Mutations in a minibinder modelled against an Aquificales antitoxin subunit

A largely helical surface on which oily and charged side chains lie close together poses a chemical problem. A binder gains by shielding nonpolar groups from water, but it pays for any charge it buries without a partner. The surface considered here belongs to the antitoxin subunit of a toxin-antitoxin system from Aquificales, possibly a single domain of it, and the binder is a helical minibinder of 63 residues. All structures and all effects on binding described here come from computational prediction, not from laboratory measurement.

Target sequence: MKLLEENLKVSYLHLERLKTLSSDILQNNMLEKLEDFETIKTIDAFVYRFLKLQDYMGQKLFKNFLTSLGEDCDNLSFVDILDKLEKLNIIPSTDEWIQIRKLRNKLTHEYPDNISLVKDEIILAIEKIRNFEEVLRSISSYVKDRKLLDF

Starting binder sequence: QTLAELFKAAGFTQAEVIAAYRAFMREIARRSRRGEISEEETEEEIAELARMFEEAYKEIDQQ

Each design carries one mutation and is compared with its parent, the best design up to that point. The first parent is the starting binder, which the prediction cannot place on the target with confidence.

Design 1 makes Phe53Leu in the binder's third helix. With the parent unplaced, the phenylalanine has no contacts that can be trusted. In this binder, Phe53Leu reduces predicted binding. The variant also lacks a reliable placement, so no interaction can be blamed, and the mutation is dropped.

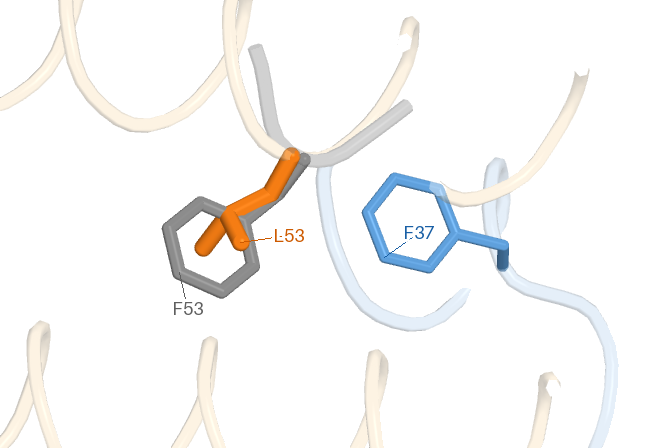
Phe53Leu near target Phe37, with the old side chain in gray, the new one in orange and the target's residues in blue. Dashes in these pictures mark polar contacts in a single prediction; the text follows the consensus of the predictions, so the two can differ.

Design 2 makes Tyr21Ile in the second helix, where the tyrosine likewise has no assignable partners. The predicted affinity for Tyr21Ile is compromised. The position of the binder remains uncertain, which leaves the decline unexplained, and tyrosine stays.

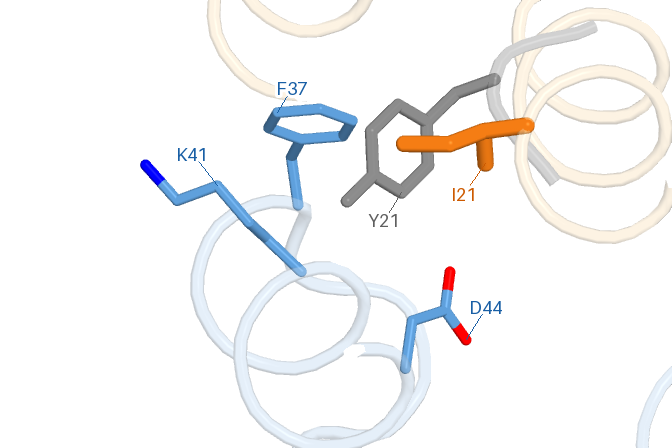
Tyr21Ile with target Phe37, Lys41 and Asp44.

Design 3 makes Met25His, one turn further along the second helix, at a methionine whose contacts are also unknown. With this mutation, the binder is expected to bind the target more strongly. The complex now takes a defined arrangement, with His25 resting against target Asp44. A compact, polar ring plausibly suits an acidic neighbour better than a flexible, oily chain does, although no hydrogen bond or salt bridge is assigned to the pair. This design becomes the parent.

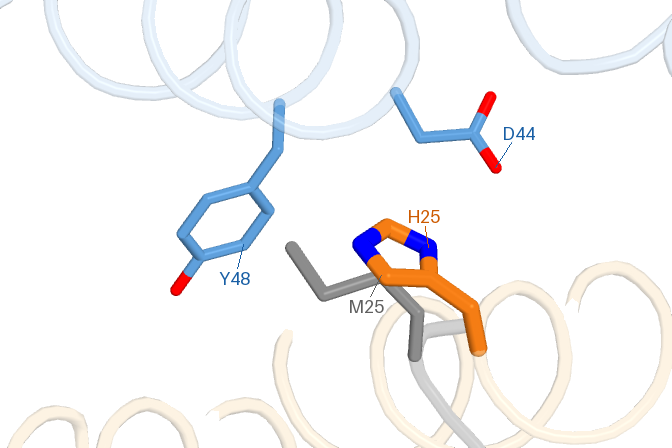
Met25His with target Asp44 and Tyr48.

Design 4 makes Ala50Asn in the third helix, where the alanine touches target Lys41. Put simply, the binder is predicted to stick to the target about as tightly as before. Asn50 touches the same lysine, and its amide appears to add nothing useful. The parent keeps alanine.

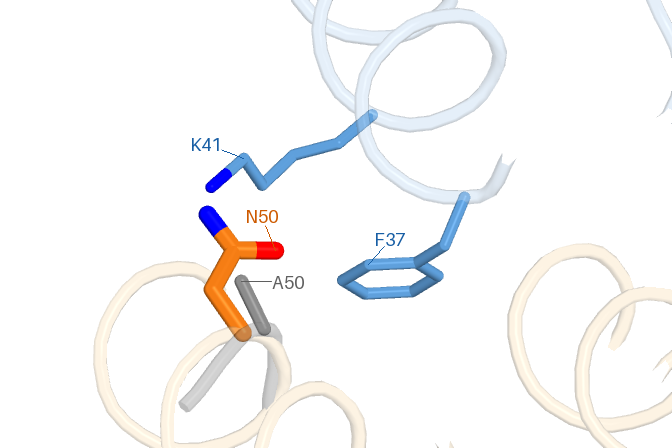
Ala50Asn with target Phe37 and Lys41.

Design 5 returns to Phe53Leu, now with His25 present. In this parent, Phe53 lies against target Phe37. Here the mutation sharply reduces predicted binding, and the binder no longer has a dependable position on the target. Leucine is hydrophobic too, but it is shorter and lacks a flat face, so the meeting of the aromatic rings probably helps to seat the binder. Phe53 is retained.

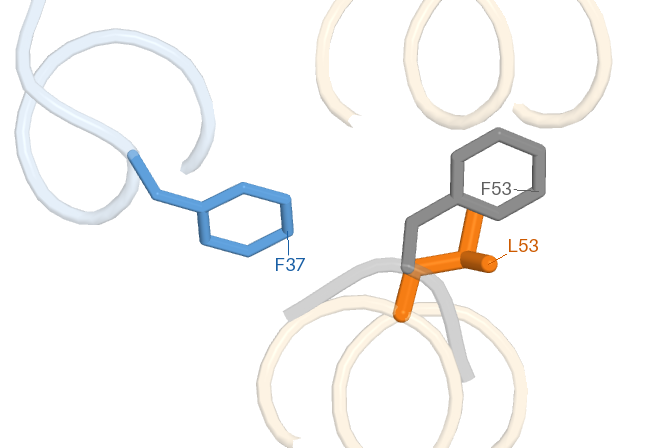
Phe53Leu beside target Phe37.

Design 6 makes Ile46Phe in the third helix, at an isoleucine that has no consistent contact with the target. The computed affinity for Ile46Phe is improved. The new ring reaches target Tyr48, while elsewhere a salt bridge between binder Arg26 and target Asp113 disappears. The longer, aromatic side chain seems to close a gap that isoleucine leaves open, and to be worth more than the lost ion pair. This design becomes the parent, carrying His25 and Phe46.

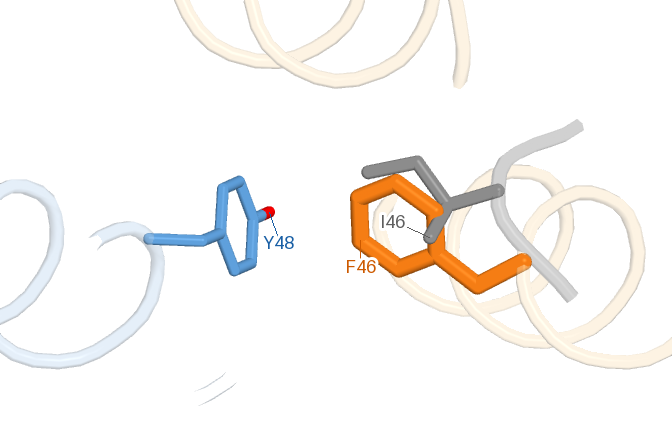
Ile46Phe beside target Tyr48.

Design 7 makes Phe53Trp, enlarging the ring that lies against target Phe37. So mutated, the binder is expected to bind less strongly. Trp53 still meets Phe37, so the contacts alone do not explain the decline. Taken with the leucine result, it suggests that size and shape both matter here, with the double ring perhaps too bulky to sit well. The mutation is not kept.

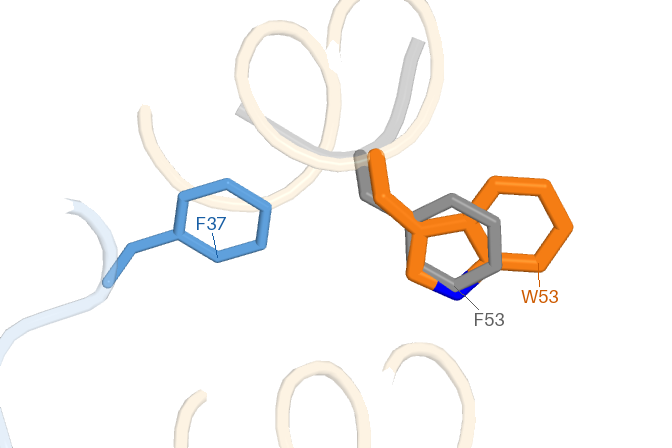
Phe53Trp beside target Phe37.

Design 8 revisits Tyr21Ile in the current parent, where the tyrosine lies against target Phe37 and Lys41. In simple terms, Tyr21Ile makes the modelled binder stick far less tightly. The prediction can no longer settle on a bound arrangement. A broad ring can cover both a phenyl group and the hydrocarbon stem of a lysine, which a short, branched side chain probably cannot. The parent stands.

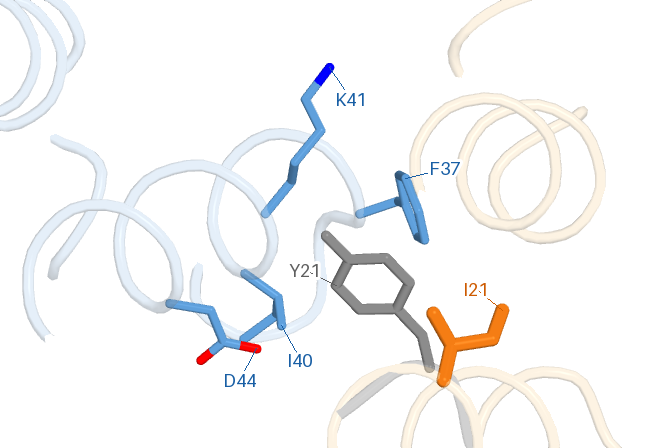
Tyr21Ile laid onto the parent's pose, with target Phe37, Ile40, Lys41 and Asp44.

Design 9 makes Tyr21Lys, putting a long, positively charged chain in place of the same ring beside target Phe37 and Lys41. In this binder, Tyr21Lys greatly reduces predicted binding, and the placement again becomes unreliable. Repulsion from Lys41 may contribute, but uncharged isoleucine fares badly too, so loss of the ring is the simpler inference. Tyr21 remains.

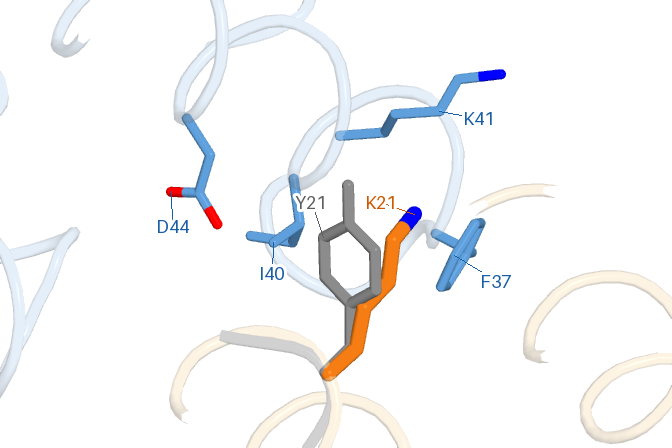
Tyr21Lys laid onto the parent's pose, with target Phe37, Ile40, Lys41 and Asp44.

Design 10 makes Arg33Gln in the second helix, where the arginine only grazes target Leu51 and Asp55. The predicted affinity for Arg33Gln is essentially unaltered. Gln33 nevertheless settles against Leu51 and forms hydrogen bonds to target Lys52 and Asp55. Such bonds may do little more than replace those the same groups make with water. The mutation is not carried forward.

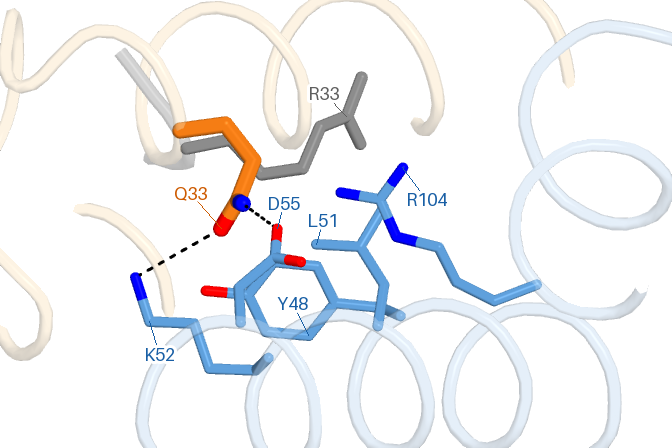
Arg33Gln with target Tyr48, Leu51, Lys52, Asp55 and Arg104.

Design 11 makes Glu39Tyr in the third helix. The glutamate forms a hydrogen bond to target Tyr48 and salt bridges with target Arg49 and Lys52. With this mutation, the binder is expected to bind the target less strongly. Tyr39 touches target His14 and hydrogen bonds to Arg17 and Arg49, but the salt bridges are gone, as is a distant hydrogen bond from binder Tyr57 to the backbone of target Glu35. A bulky, neutral ring is probably a poorer match than an acid for this cluster of positive charge. Glutamate stays.

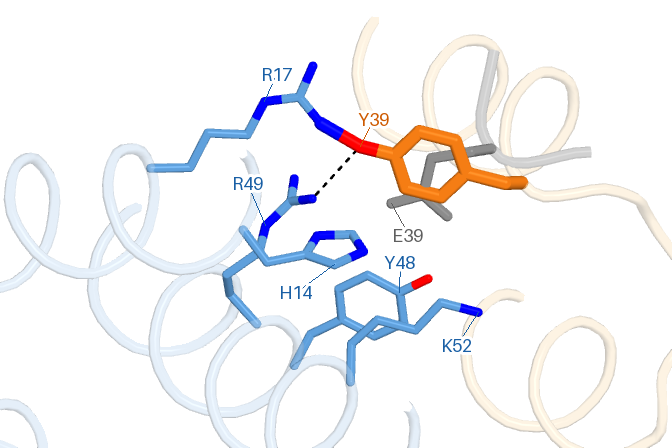
Glu39Tyr with target His14, Arg17, Tyr48, Arg49 and Lys52.

Design 12 makes Arg33Leu, again replacing the arginine that brushes target Leu51 and Asp55. Put simply, the binder is predicted to stick to the target much more tightly. Leu33 nestles against Leu51 and Lys52, presumably along the nonpolar stem of the lysine. Glutamine also removes the positive charge and also reaches Leu51, yet brings no gain, so the benefit most likely comes from burying a fully hydrophobic side chain. This design becomes the parent, carrying His25, Leu33 and Phe46.

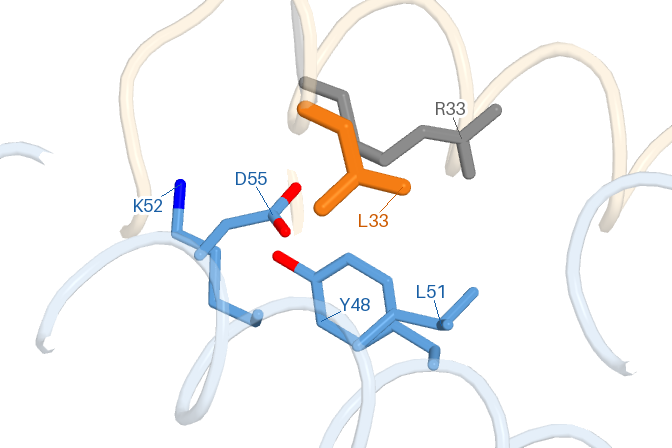
Arg33Leu with target Tyr48, Leu51, Lys52 and Asp55.

Design 13 makes Arg22Lys in the second helix. The arginine lies against target Ile40, Asp44 and Ile115, forms a salt bridge with Asp44 and donates a hydrogen bond to the backbone of Pro112. In this binder, Arg22Lys severely reduces computed binding. Lys22 touches only Ile40 and Pro112, with neither polar interaction surviving, and a new contact between binder Arg26 and Pro112 does not compensate. Since the charge is unchanged, the likely cause is loss of the flat guanidinium group, which can engage an acid and a backbone carbonyl at once. Arg22 is retained.

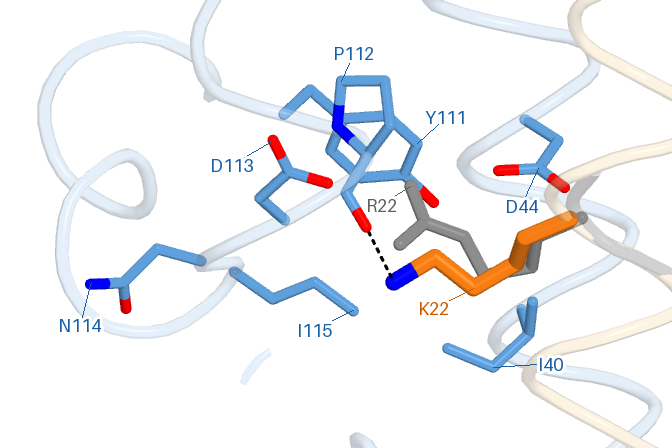
Arg22Lys with target Ile40, Asp44, Tyr111, Pro112, Asp113, Asn114 and Ile115.

Design 14 makes Glu39Asp. In this parent, the glutamate forms salt bridges with target Arg17, Arg49 and Lys52 and a hydrogen bond to Tyr48. The modelled affinity for Glu39Asp is about the same. The shorter acid keeps only the bridge to Lys52, and the bond from binder Tyr57 to the backbone of target Glu35 is lost again. Negative charge near the basic cluster therefore seems to count for more than any full set of pairings, and loss of the Tyr57 bond is unlikely by itself to explain the Glu39Tyr result. The parent is unchanged.

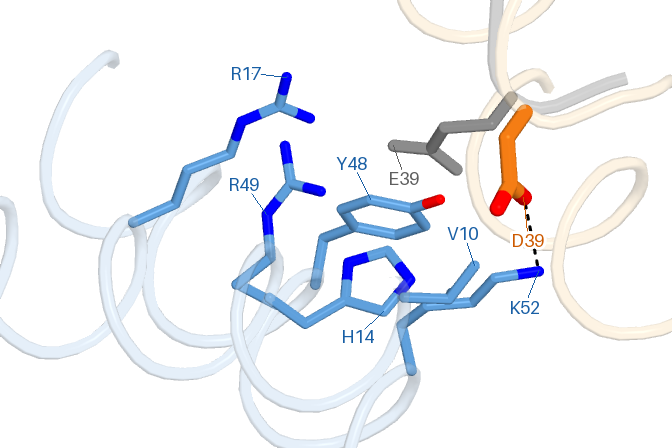
Glu39Asp with target Val10, His14, Arg17, Tyr48, Arg49 and Lys52.

Design 15 makes Ile60Leu in the loop at the binder's C-terminal end, where the isoleucine has no regular partner on the target. So mutated, the binder is expected to bind about as strongly as its parent. Leu60 also stays clear of the interface, as might be expected for an exchange of isomers away from the site. It is not adopted.

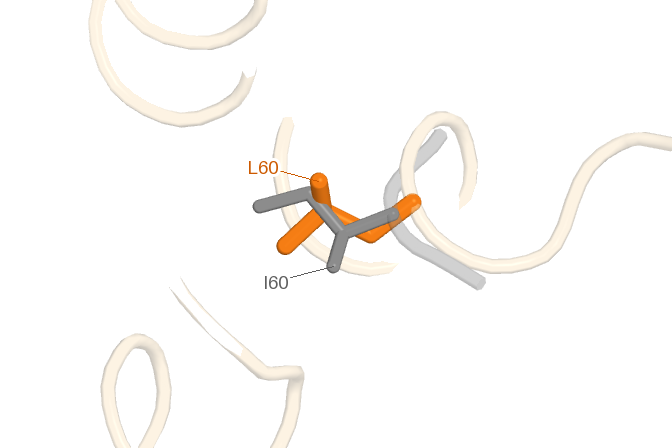
Ile60Leu, with no target residue close enough to be drawn.

Design 16 makes Ala10Glu in the first helix, at an alanine that makes no lasting contact with the target. In simple terms, the binder is predicted to stick much as before. Glu10 finds no partner either, and the added charge is probably too remote to matter. Alanine stays.

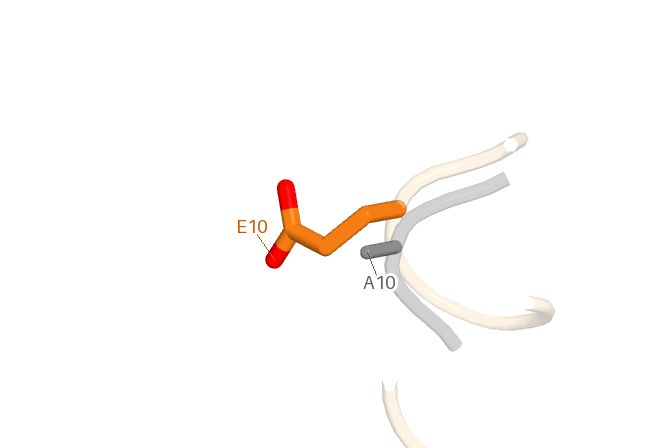
Ala10Glu, with no target residue near enough to be shown.

Design 17 makes Tyr21Asp, placing a short acid where the ring lies against target Phe37 and Lys41. In this binder, Tyr21Asp greatly reduces predicted binding, and the complex loses its well-defined arrangement. Aspartate could in principle pair with Lys41, yet it shares the fate of isoleucine and lysine. With nonpolar, positive and negative replacements all disfavoured, the missing tyrosine ring is the likely common cause. The mutation is dropped.

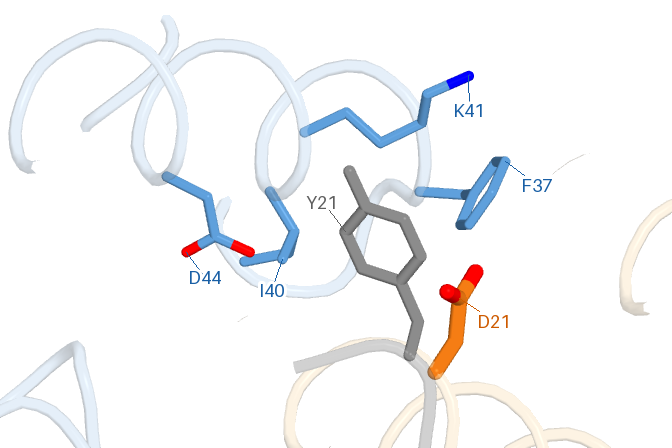
Tyr21Asp with target Phe37, Ile40, Lys41 and Asp44.

The best design overall is design 12, which combines Met25His, Arg33Leu and Ile46Phe. Its predicted binding is far better than that of the starting binder, and its interface, formed by the second and third helices, is modelled with confidence.

Final binder sequence: QTLAELFKAAGFTQAEVIAAYRAFHREIARRSLRGEISEEETEEEFAELARMFEEAYKEIDQQ

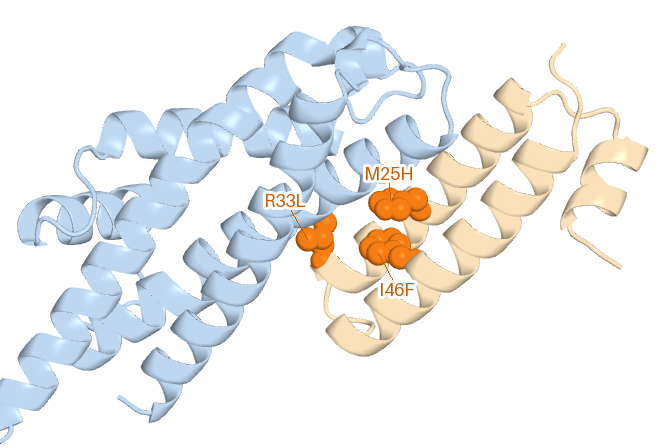
The whole final complex, with the target in pale blue, the binder in pale orange and the side chains that differ from the start as orange spheres.

Against this target, the predictions favor aromatic cover for the exposed rings of Phe37 and Tyr48. Target Phe37 is best met by tyrosine at binder position 21 and phenylalanine at 53, with Ile18, Glu54 and Tyr57 also around it, though untested. Target Tyr48 is better served by phenylalanine than isoleucine at binder position 46. Beside target Asp44, the predictions favor arginine at binder position 22, which also reaches the backbone of Pro112, and histidine at 25. Binder position 33 does best with a hydrophobic leucine against target Leu51 and Lys52, and position 39 with an acid, glutamate or aspartate, facing the basic cluster of Arg17, Arg49 and Lys52.

The predictions disfavor giving up the ring at binder position 21, either shrinking or enlarging the ring at 53, substituting lysine for arginine at 22, and replacing the acid at 39 with tyrosine. The changes tried at positions 10, 50 and 60 make little computed difference, and added hydrogen bonds, as with glutamine at 33, do not in themselves bring a predicted gain.